User: The target is UPF0235 protein ENV50_00220 from an Armatimonadota bacterium.

Target sequence: MAKGGPPKTATVRVRVQPRASTNQVVGVRDGVLCVRLTAPPVEGAANQACVEFVAEALGLRRSQVKIASGQKSRDKVLAVESITQAQLDAALSKLASSMAGAPTSTE

Starting nanobody, numbered sequentially along the chain: QVQLVESGGGLVQAGGSLRLSCGASGTISDAFWVGWYRQASGKQRELVASILFTGTTNYADSVKGRFTISRDNAKNTVYLQMNSLKPEDTAVYYCKALYIEERGLNFYWGQGTQVTVSS

The predicted pose of the binder on its target:
């Protein structure tokens, strides 16, 4: 039983592009994790797919990731339990730097 | 492409301990994260422990305090130390790693190692 102190909770802003051919991280832009999901743009399906994919991408349990806001929007905020904001930000920074340095085409 | 190989599984009495190892053909320290999953017969595969490139660890509630994930970069290996084992821990255990490569996130799975905990 927890006696005091709140559990560690961090947040991440996520922008979702639905109906993609595969689930993928597009990158991190201005602190926003940009993802493509195969799920259709139907609220329940998109939200579930978003939570599941973000958890997988960050090596986290599905149960520690929840939609905090944006249930009906492509711009979502996810709450992540049992991780500090600094730890989450470090993971996002790694994604940003690695993805930015590896584009194969300038489109 | 990375190949992951688990070892250390087997039969153990309840209350006992095992240490699983995940070796990689590539450099394990380059992984964005490495995790251990398990799948009991008839159940969905679940994440039990993970370790990020920073060393940050994460555990399922059912194993917290009993299991410890660690990474030894010199031996190019990720371990899962499993203590106070229970029959409910019986499952095939899989190593999974995520690498960030030129074409995006690449996930790799090992083939699994059986852990059987007898009462």
């Amino acid at each position: 039983m927890a006696k005091g102190g709140p559990p560690k909770t961090a947040t991440v802003r996520v922008r979702v592009q639905p109906r993609a051919s595969t689930n993928q991280v597009v990158g991190v832009r201005d602190g926003v994790l940009c993802v493509r999901l195969t799920a259709p743009p139907v609220e329940g399906a998109a939200n579930q797919a978003c939570v599941e994919f973000v958890a997988e991408a960050l090596g986290l349990r599905r149960s520690q990731v929840k939609i905090a806001s944006g249930q009906k929007s492509r711009d979502k905020v996810l709450a992540v339990e049992s991780i500090t904001q600094a730890q989450l930000d470090a993971a996002l920074s790694k994604l940003a730097s690695s993805m930015a340095g590896a584009p194969t085409s300038t489109e | 492409q990375v190949q992951l190989v688990e070892s250390g599984g087997g039969l153990v009495q309840a209350g006992g301990s095992l240490r699983l190892s995940c070796g990689a053909s590539g450099t394990i320290s380059d992984a964005f994260w490495v995790g251990w999953y398990r799948q009991a017969s008839g159940k969905q595969r679940e994440l039990v422990a993970s370790i990020l490139f920073t060393g940050t660890t994460n555990y399922a509630d059912s194993v917290k305090g009993r299991f410890t994930i660690s990474r030894d970069n010199a031996k190019n290996t990720v371990y899962l130390q499993m203590n106070s084992l229970k029959p409910e821990d019986t499952a095939v255990y899989y190593c999974k790693a995520l690498y960030i490569e030129e074409r995006g996130l690449n996930f790799y799975w090992g083939q699994g190692t059986q852990v059987t905990v007898s009462s």

All structures and effects here come from computer modelling of the interface, not from measurement. What happens with two binder edits, F to Y at position 32 and T to Q at position 56?

Reply: The pair is predicted to be strongly deleterious. In the starting design, F32 of CDR1 lies against target L58, A91, K94 and L95, and T56 of CDR2 touches target Q87. The variant has no reliable placement on the target. A hydroxyl may fit poorly in the largely nonpolar patch around binder position 32, though either edit could be responsible. The starting design remains the parent sequence.

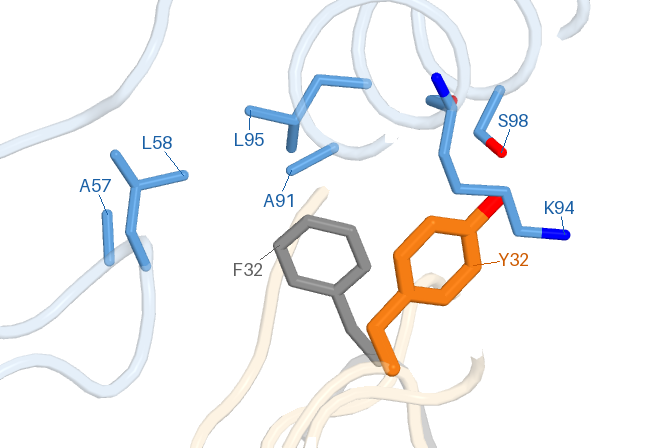
F to Y at position 32, overlaid on the earlier pose near target L58, A91 and L95, with the old side chain gray, the new one orange and target residues blue. In every panel, a dashed line is a polar contact in that particular model; the description keeps to bonds found in a majority of the models.

User: What about Y to F at position 59 with L to T at position 105?

Reply: These edits are predicted to be highly deleterious, and neither is kept. Binder Y59 in CDR2 hydrogen-bonds to target R61 through its backbone, while L105 in CDR3 rests on target V25. The new complex is too uncertain to read. Phenylalanine could make the same backbone bond, so suspicion leans toward the shorter, more polar threonine.

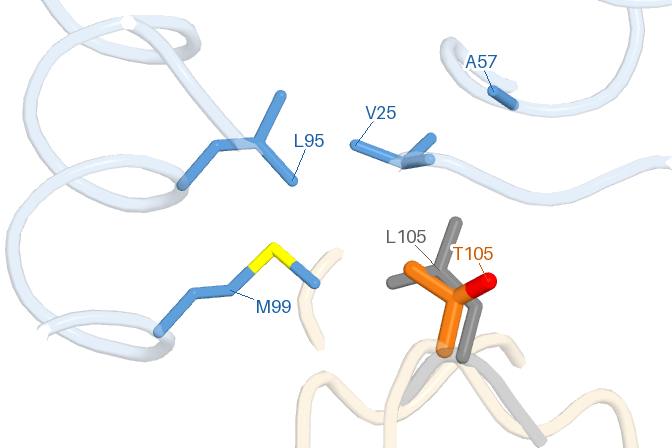
L to T at position 105, with target V25, A57, L95 and M99.

User: And F to K at position 32 with S to R at position 50?

Reply: The predicted effect is severely deleterious, so the parent sequence stands. Binder F32 covers the patch around target L58 and L95, and S50 in CDR2 hydrogen-bonds to the backbone of target G59. No dependable pose emerges. Lysine would bring charge to a greasy surface beside target K94, and arginine may be too long for serine's place.

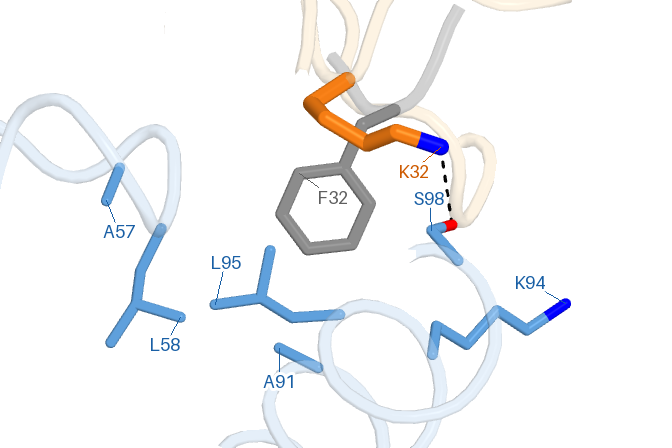
F to K at position 32, with target L58, A91, K94 and L95.

User: How do F to L at position 53 and F to Y at position 107 fare?

Reply: Together they are predicted to be strongly deleterious and are dropped. Binder F53 in CDR2 leans on target A91 and K94, and F107 in CDR3 on target E56. The model cannot place the variant with confidence. Losing one flat ring or adding a hydroxyl to the other could disturb that packing.

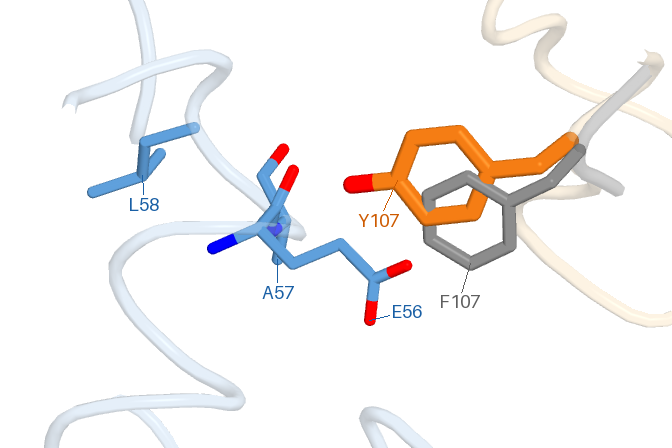
F to Y at position 107, overlaid on the earlier pose beside target E56, A57 and L58.

User: What comes of E to R at position 102 and N to L at position 106?

Reply: This CDR3 pair is predicted to be strongly beneficial, and the design becomes the parent sequence. Binder E102 only grazes target A102, while the arginine brushes target S98, A100, G101 and A102. Binder position 106 has no lasting contact before or after, but neighboring L105 gains one with target A57. Such light contacts hardly explain the gain, which may come from a better-seated loop.

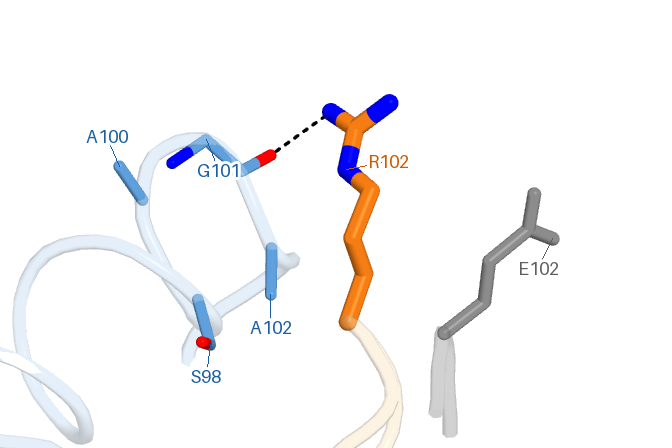
E to R at position 102, with target S98, A100, G101 and A102.

User: What about S to A at position 29 and G to R at position 104?

Reply: The prediction is beneficial, and both edits join the parent sequence. Binder position 29 in CDR1 makes no steady contact either way, and position 104 only skims target M99 as glycine or arginine. Nearby, binder R103 comes to rest on target M99, while binder I100 loses target L95. Replacing a flexible glycine may steady CDR3, but the two edits are not separated.

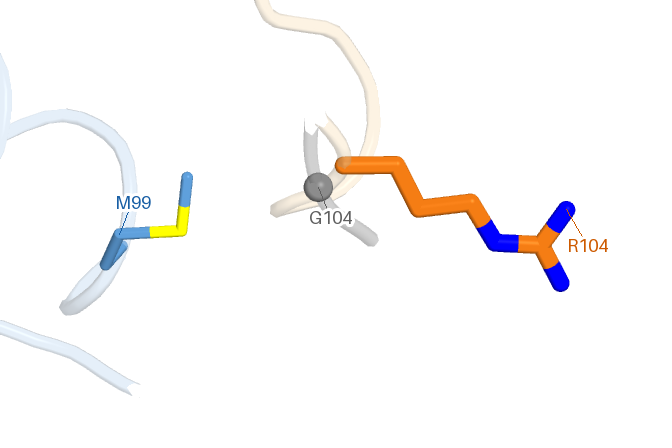
G to R at position 104, with target M99.

User: How about R to E at position 102 with R to G at position 103?

Reply: That combination is predicted to be strongly deleterious and is set aside. In the parent sequence, binder R102 touches target P103, and R103 both lies on target M99 and hydrogen-bonds to its backbone. The new E102 and G103 instead use their backbones to bond to target Q24 and V25, respectively. Binder F32 also loses target L58. Despite some added contacts elsewhere, releasing the target's C-terminal stretch appears costly.

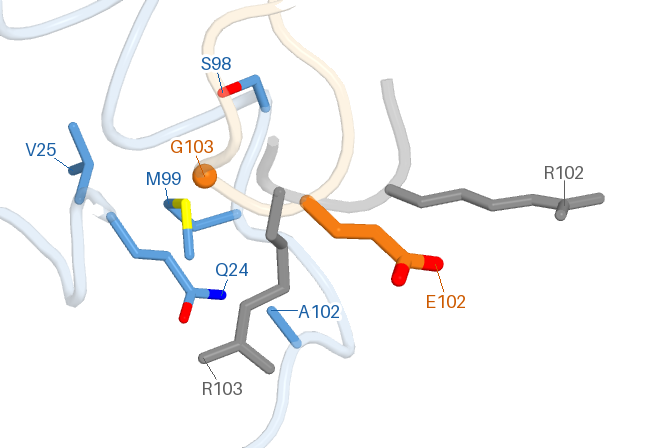
R to E at position 102 and R to G at position 103, with the old binder overlaid on the new pose near target Q24, V25 and M99.

User: What do F to L at position 53 and K to G at position 96 do?

Reply: They are predicted to be highly deleterious, leaving the parent sequence unchanged. Binder K96 in CDR3 forms a salt bridge with target E56, which glycine cannot make, and binder F53 gives up the ring that meets target A91 and K94. The resulting pose is unreliable. Leucine at position 53 has now appeared in two deleterious pairs, though never alone.

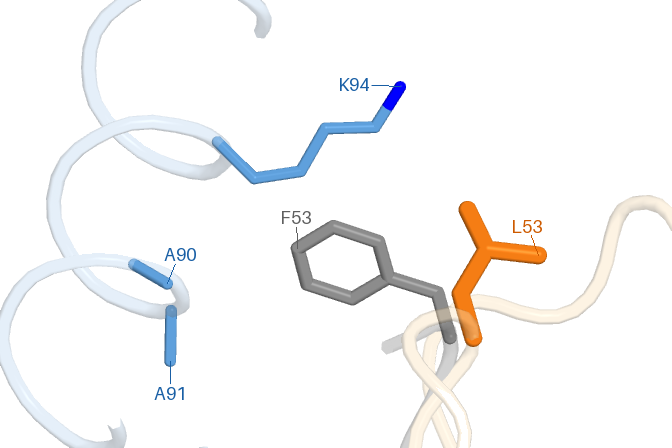
F to L at position 53, overlaid on the earlier pose beside target A90, A91 and K94.

User: And L to Y at position 52 with R to Y at position 102?

Reply: A strongly deleterious effect is predicted, and neither edit stays. Binder L52 in CDR2 originally just grazes target L58, and R102 touches target P103. The variant docks differently: its Y52 meets target P7 and bonds to the backbone of target G5, while its Y102 lies on target T11, V12, R13 and V77. These contacts belong to another binding mode, so they say little about the original site.

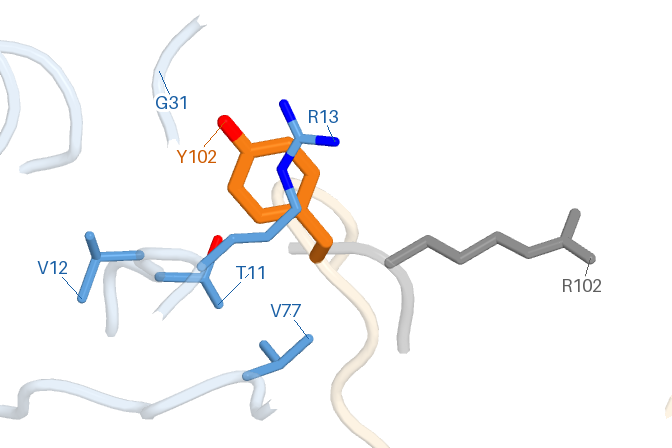
R to Y at position 102, with the old binder overlaid on the new pose near target T11, V12, R13 and V77.

User: What about F to M at position 32 and L to I at position 105?

Reply: Though conservative, the edits are predicted to be severely deleterious and are not retained. Binder M32 keeps target A91, K94 and L95 but misses L58, which phenylalanine reaches. Binder I105 holds target V25 and trades target A57 for L95. Both lost contacts lie on the same target helix, suggesting that side-chain shape matters here as well as hydrophobicity.

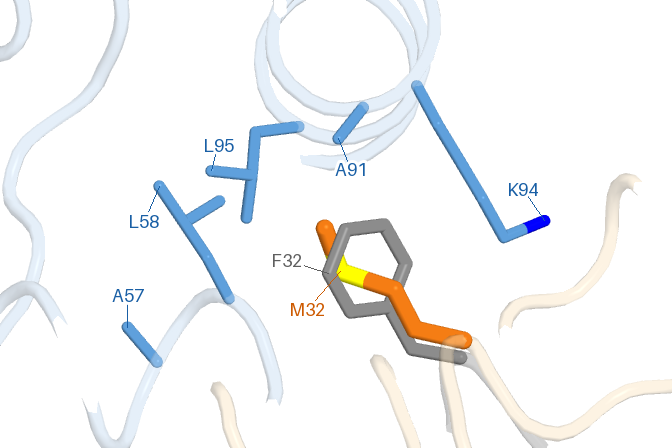
F to M at position 32, with target L58, A91, K94 and L95.

User: What happens with L to A at position 98 and E to I at position 101?

Reply: These CDR3 edits are predicted to be beneficial and enter the parent sequence. Alanine gives up the contact between binder L98 and target A57, and binder position 101 has no steady partner in either form. The gains lie elsewhere: binder N58 hydrogen-bonds to target R61, binder I100 regains target L95, and binder F107 reaches target F53. A smaller residue at position 98 may let its neighbors settle closer, although the isoleucine could also contribute.

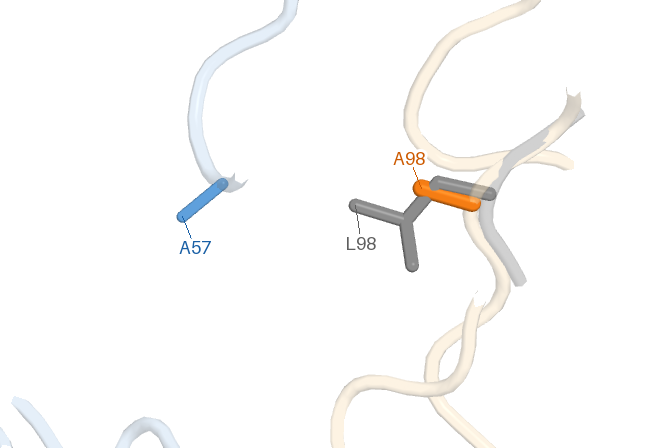
L to A at position 98, with target A57.

User: How do T to H at position 56 and R to L at position 104 compare?

Reply: They are predicted to be neutral, so the parent sequence stays. Binder T56 simply touches target Q87, whereas histidine also hydrogen-bonds to it and reaches target I83. Binder L104 skims target M99 just as arginine does. The extra contacts bring no net gain, and the charge at position 104 seems dispensable.

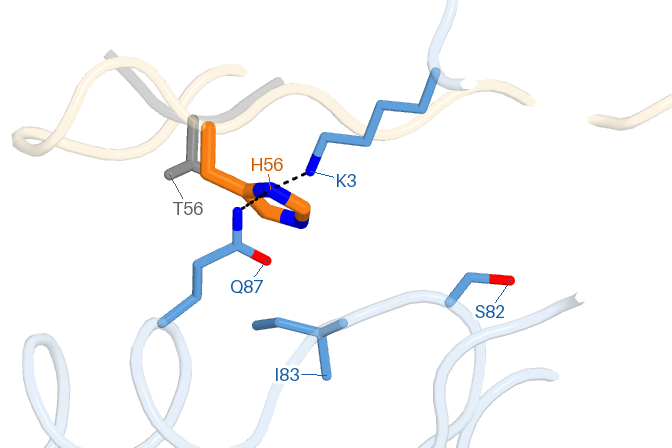
T to H at position 56, with target S82, I83 and Q87.

User: And L to I at position 52 with F to W at position 107?

Reply: This design is predicted to be strongly deleterious and is discarded. Binder L52 lightly touches target L58 and A91, while binder F107 sits against target F53, E56 and A57. No trustworthy pose remains. Tryptophan may be too bulky against that helix, or the branching of isoleucine may distort CDR2.

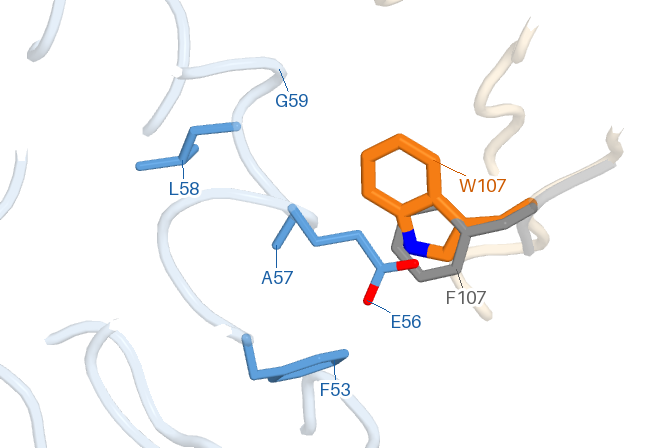
F to W at position 107, overlaid on the earlier pose beside target F53, E56 and A57.

User: What about L to D at position 52 and T to Y at position 56?

Reply: Here the predicted effect is neutral, and the parent sequence is retained. Binder D52 loses leucine's faint contacts with target L58 and A91. Binder Y56 keeps target Q87, adds I83, and hydrogen-bonds to target Q64 and the backbone of S82. A loss and a gain may cancel, or both positions may matter little. Since histidine and tyrosine both fit at position 56, the first design's trouble more likely comes from position 32.

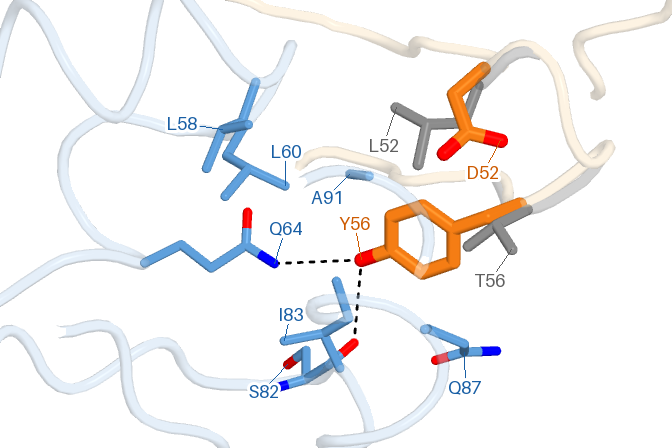
L to D at position 52 and T to Y at position 56, with target L58, Q64, S82, I83 and Q87.

User: What follows from N to Y at position 58 and R to V at position 103?

Reply: Both are left behind, as the pair is predicted to be highly deleterious. Binder N58 in CDR2 hydrogen-bonds to target R61 and Q64, while R103 lies along target M99 and G101 and bonds to the backbone of target A100. The variant adopts another pose, with its Y58 lacking a steady partner and its V103 on target Q24. Removing polar anchors from two loops plausibly explains the shift.

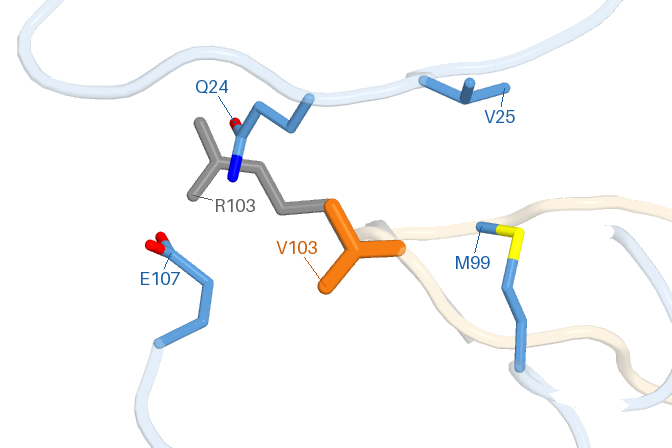
R to V at position 103, with the old binder overlaid on the new pose near target Q24, V25 and M99.

User: How about I to V at position 100 with R to S at position 104?

Reply: The edits are predicted to be neutral and are not adopted. Binder I100 touches target L95 and S98, and valine touches S98 and M99 instead, so a nonpolar side chain still meets that helix. Binder S104 grazes target M99 as before. With leucine and serine both tolerated there, arginine itself is unlikely to explain the earlier gain on replacing glycine.

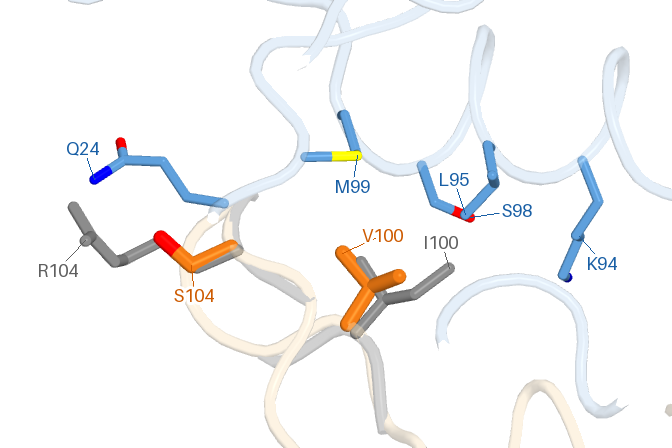
I to V at position 100 and R to S at position 104, with target L95, S98 and M99.

User: And F to Y at position 32 with W to V at position 33?

Reply: This CDR1 pair is predicted to be strongly deleterious, so the parent sequence holds. Binder W33 normally covers target L58 and G59 and hydrogen-bonds to the backbone of target E56 and A57. Valine lacks both the ring and its NH donor, and makes no stable contact. The pose changes, and binder position 32 leaves its patch for target V28, L92 and A96, with the tyrosine bonding to the L92 backbone. The two original rings probably help fix the binder's orientation.

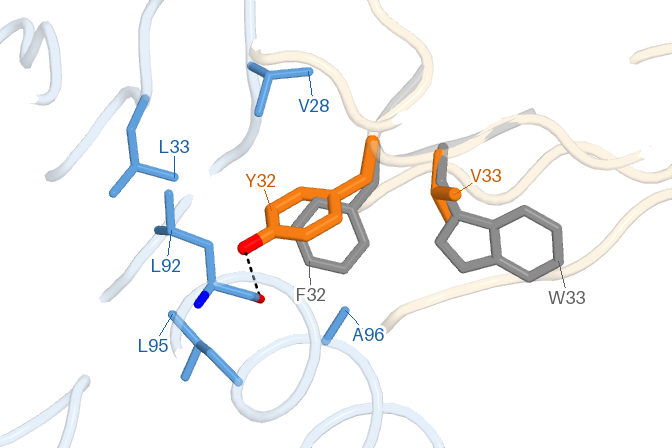
F to Y at position 32 and W to V at position 33, with the old binder overlaid on the new pose near target V28, L92 and A96.

User: What about R to V at position 103 and L to W at position 105?

Reply: The predicted outcome is severely deleterious, and neither edit is kept. Binder R103 holds target M99 through G101, and L105 bridges target V25, A57 and L95. In the altered pose, binder V103 meets target Q24 and V26, and W105 lies on target L95, A96 and M99. Valine cannot replace arginine's reach or side-chain hydrogen bond, and tryptophan may not fit leucine's niche.

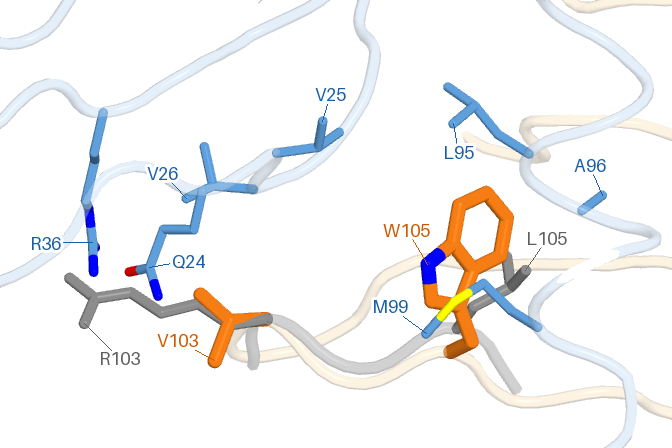
R to V at position 103 and L to W at position 105, with the old binder overlaid on the new pose near target Q24, V26, L95 and M99.

User: Which design is best overall, and what does this target want?

Reply: The best design carries S to A at position 29, L to A at position 98, E to I at position 101, E to R at position 102, G to R at position 104 and N to L at position 106. Together they are predicted to be strongly beneficial relative to the start, with a confidently modelled interface.

Final sequence: QVQLVESGGGLVQAGGSLRLSCGASGTIADAFWVGWYRQASGKQRELVASILFTGTTNYADSVKGRFTISRDNAKNTVYLQMNSLKPEDTAVYYCKAAYIIRRRLLFYWGQGTQVTVSS

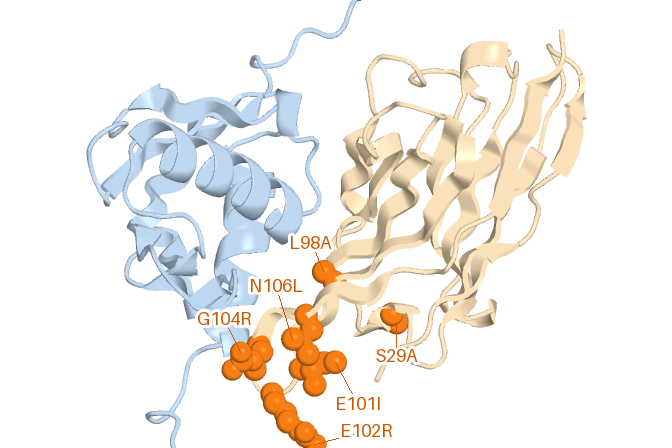
The whole final complex, with the target pale blue, the binder pale orange and side chains that differ from the start as orange spheres.

The predictions favor keeping the binder's aromatic core: F32 against target L58, A91, K94 and L95; W33 along target E56 to G59; F53 on target A91 and K94; and F107 on target F53, E56 and A57. They also favor leucine at binder position 105, between target V25, A57 and L95, and a branched nonpolar residue at position 100. Polar anchors surround this core: binder K96 pairs with target E56, S50 bonds to target G59, N58 to target R61 and Q64, and R103 to the backbone of target A100.

The predicted gains come mostly from CDR3 residues with little direct contact, while binder positions 56 and 104 accept several side chains. Because every edit comes in a pair, individual roles remain inferences. With that caution, the predictions argue against adding polarity or bulk to the core, swapping its residues even for similar ones, or shortening the polar anchors.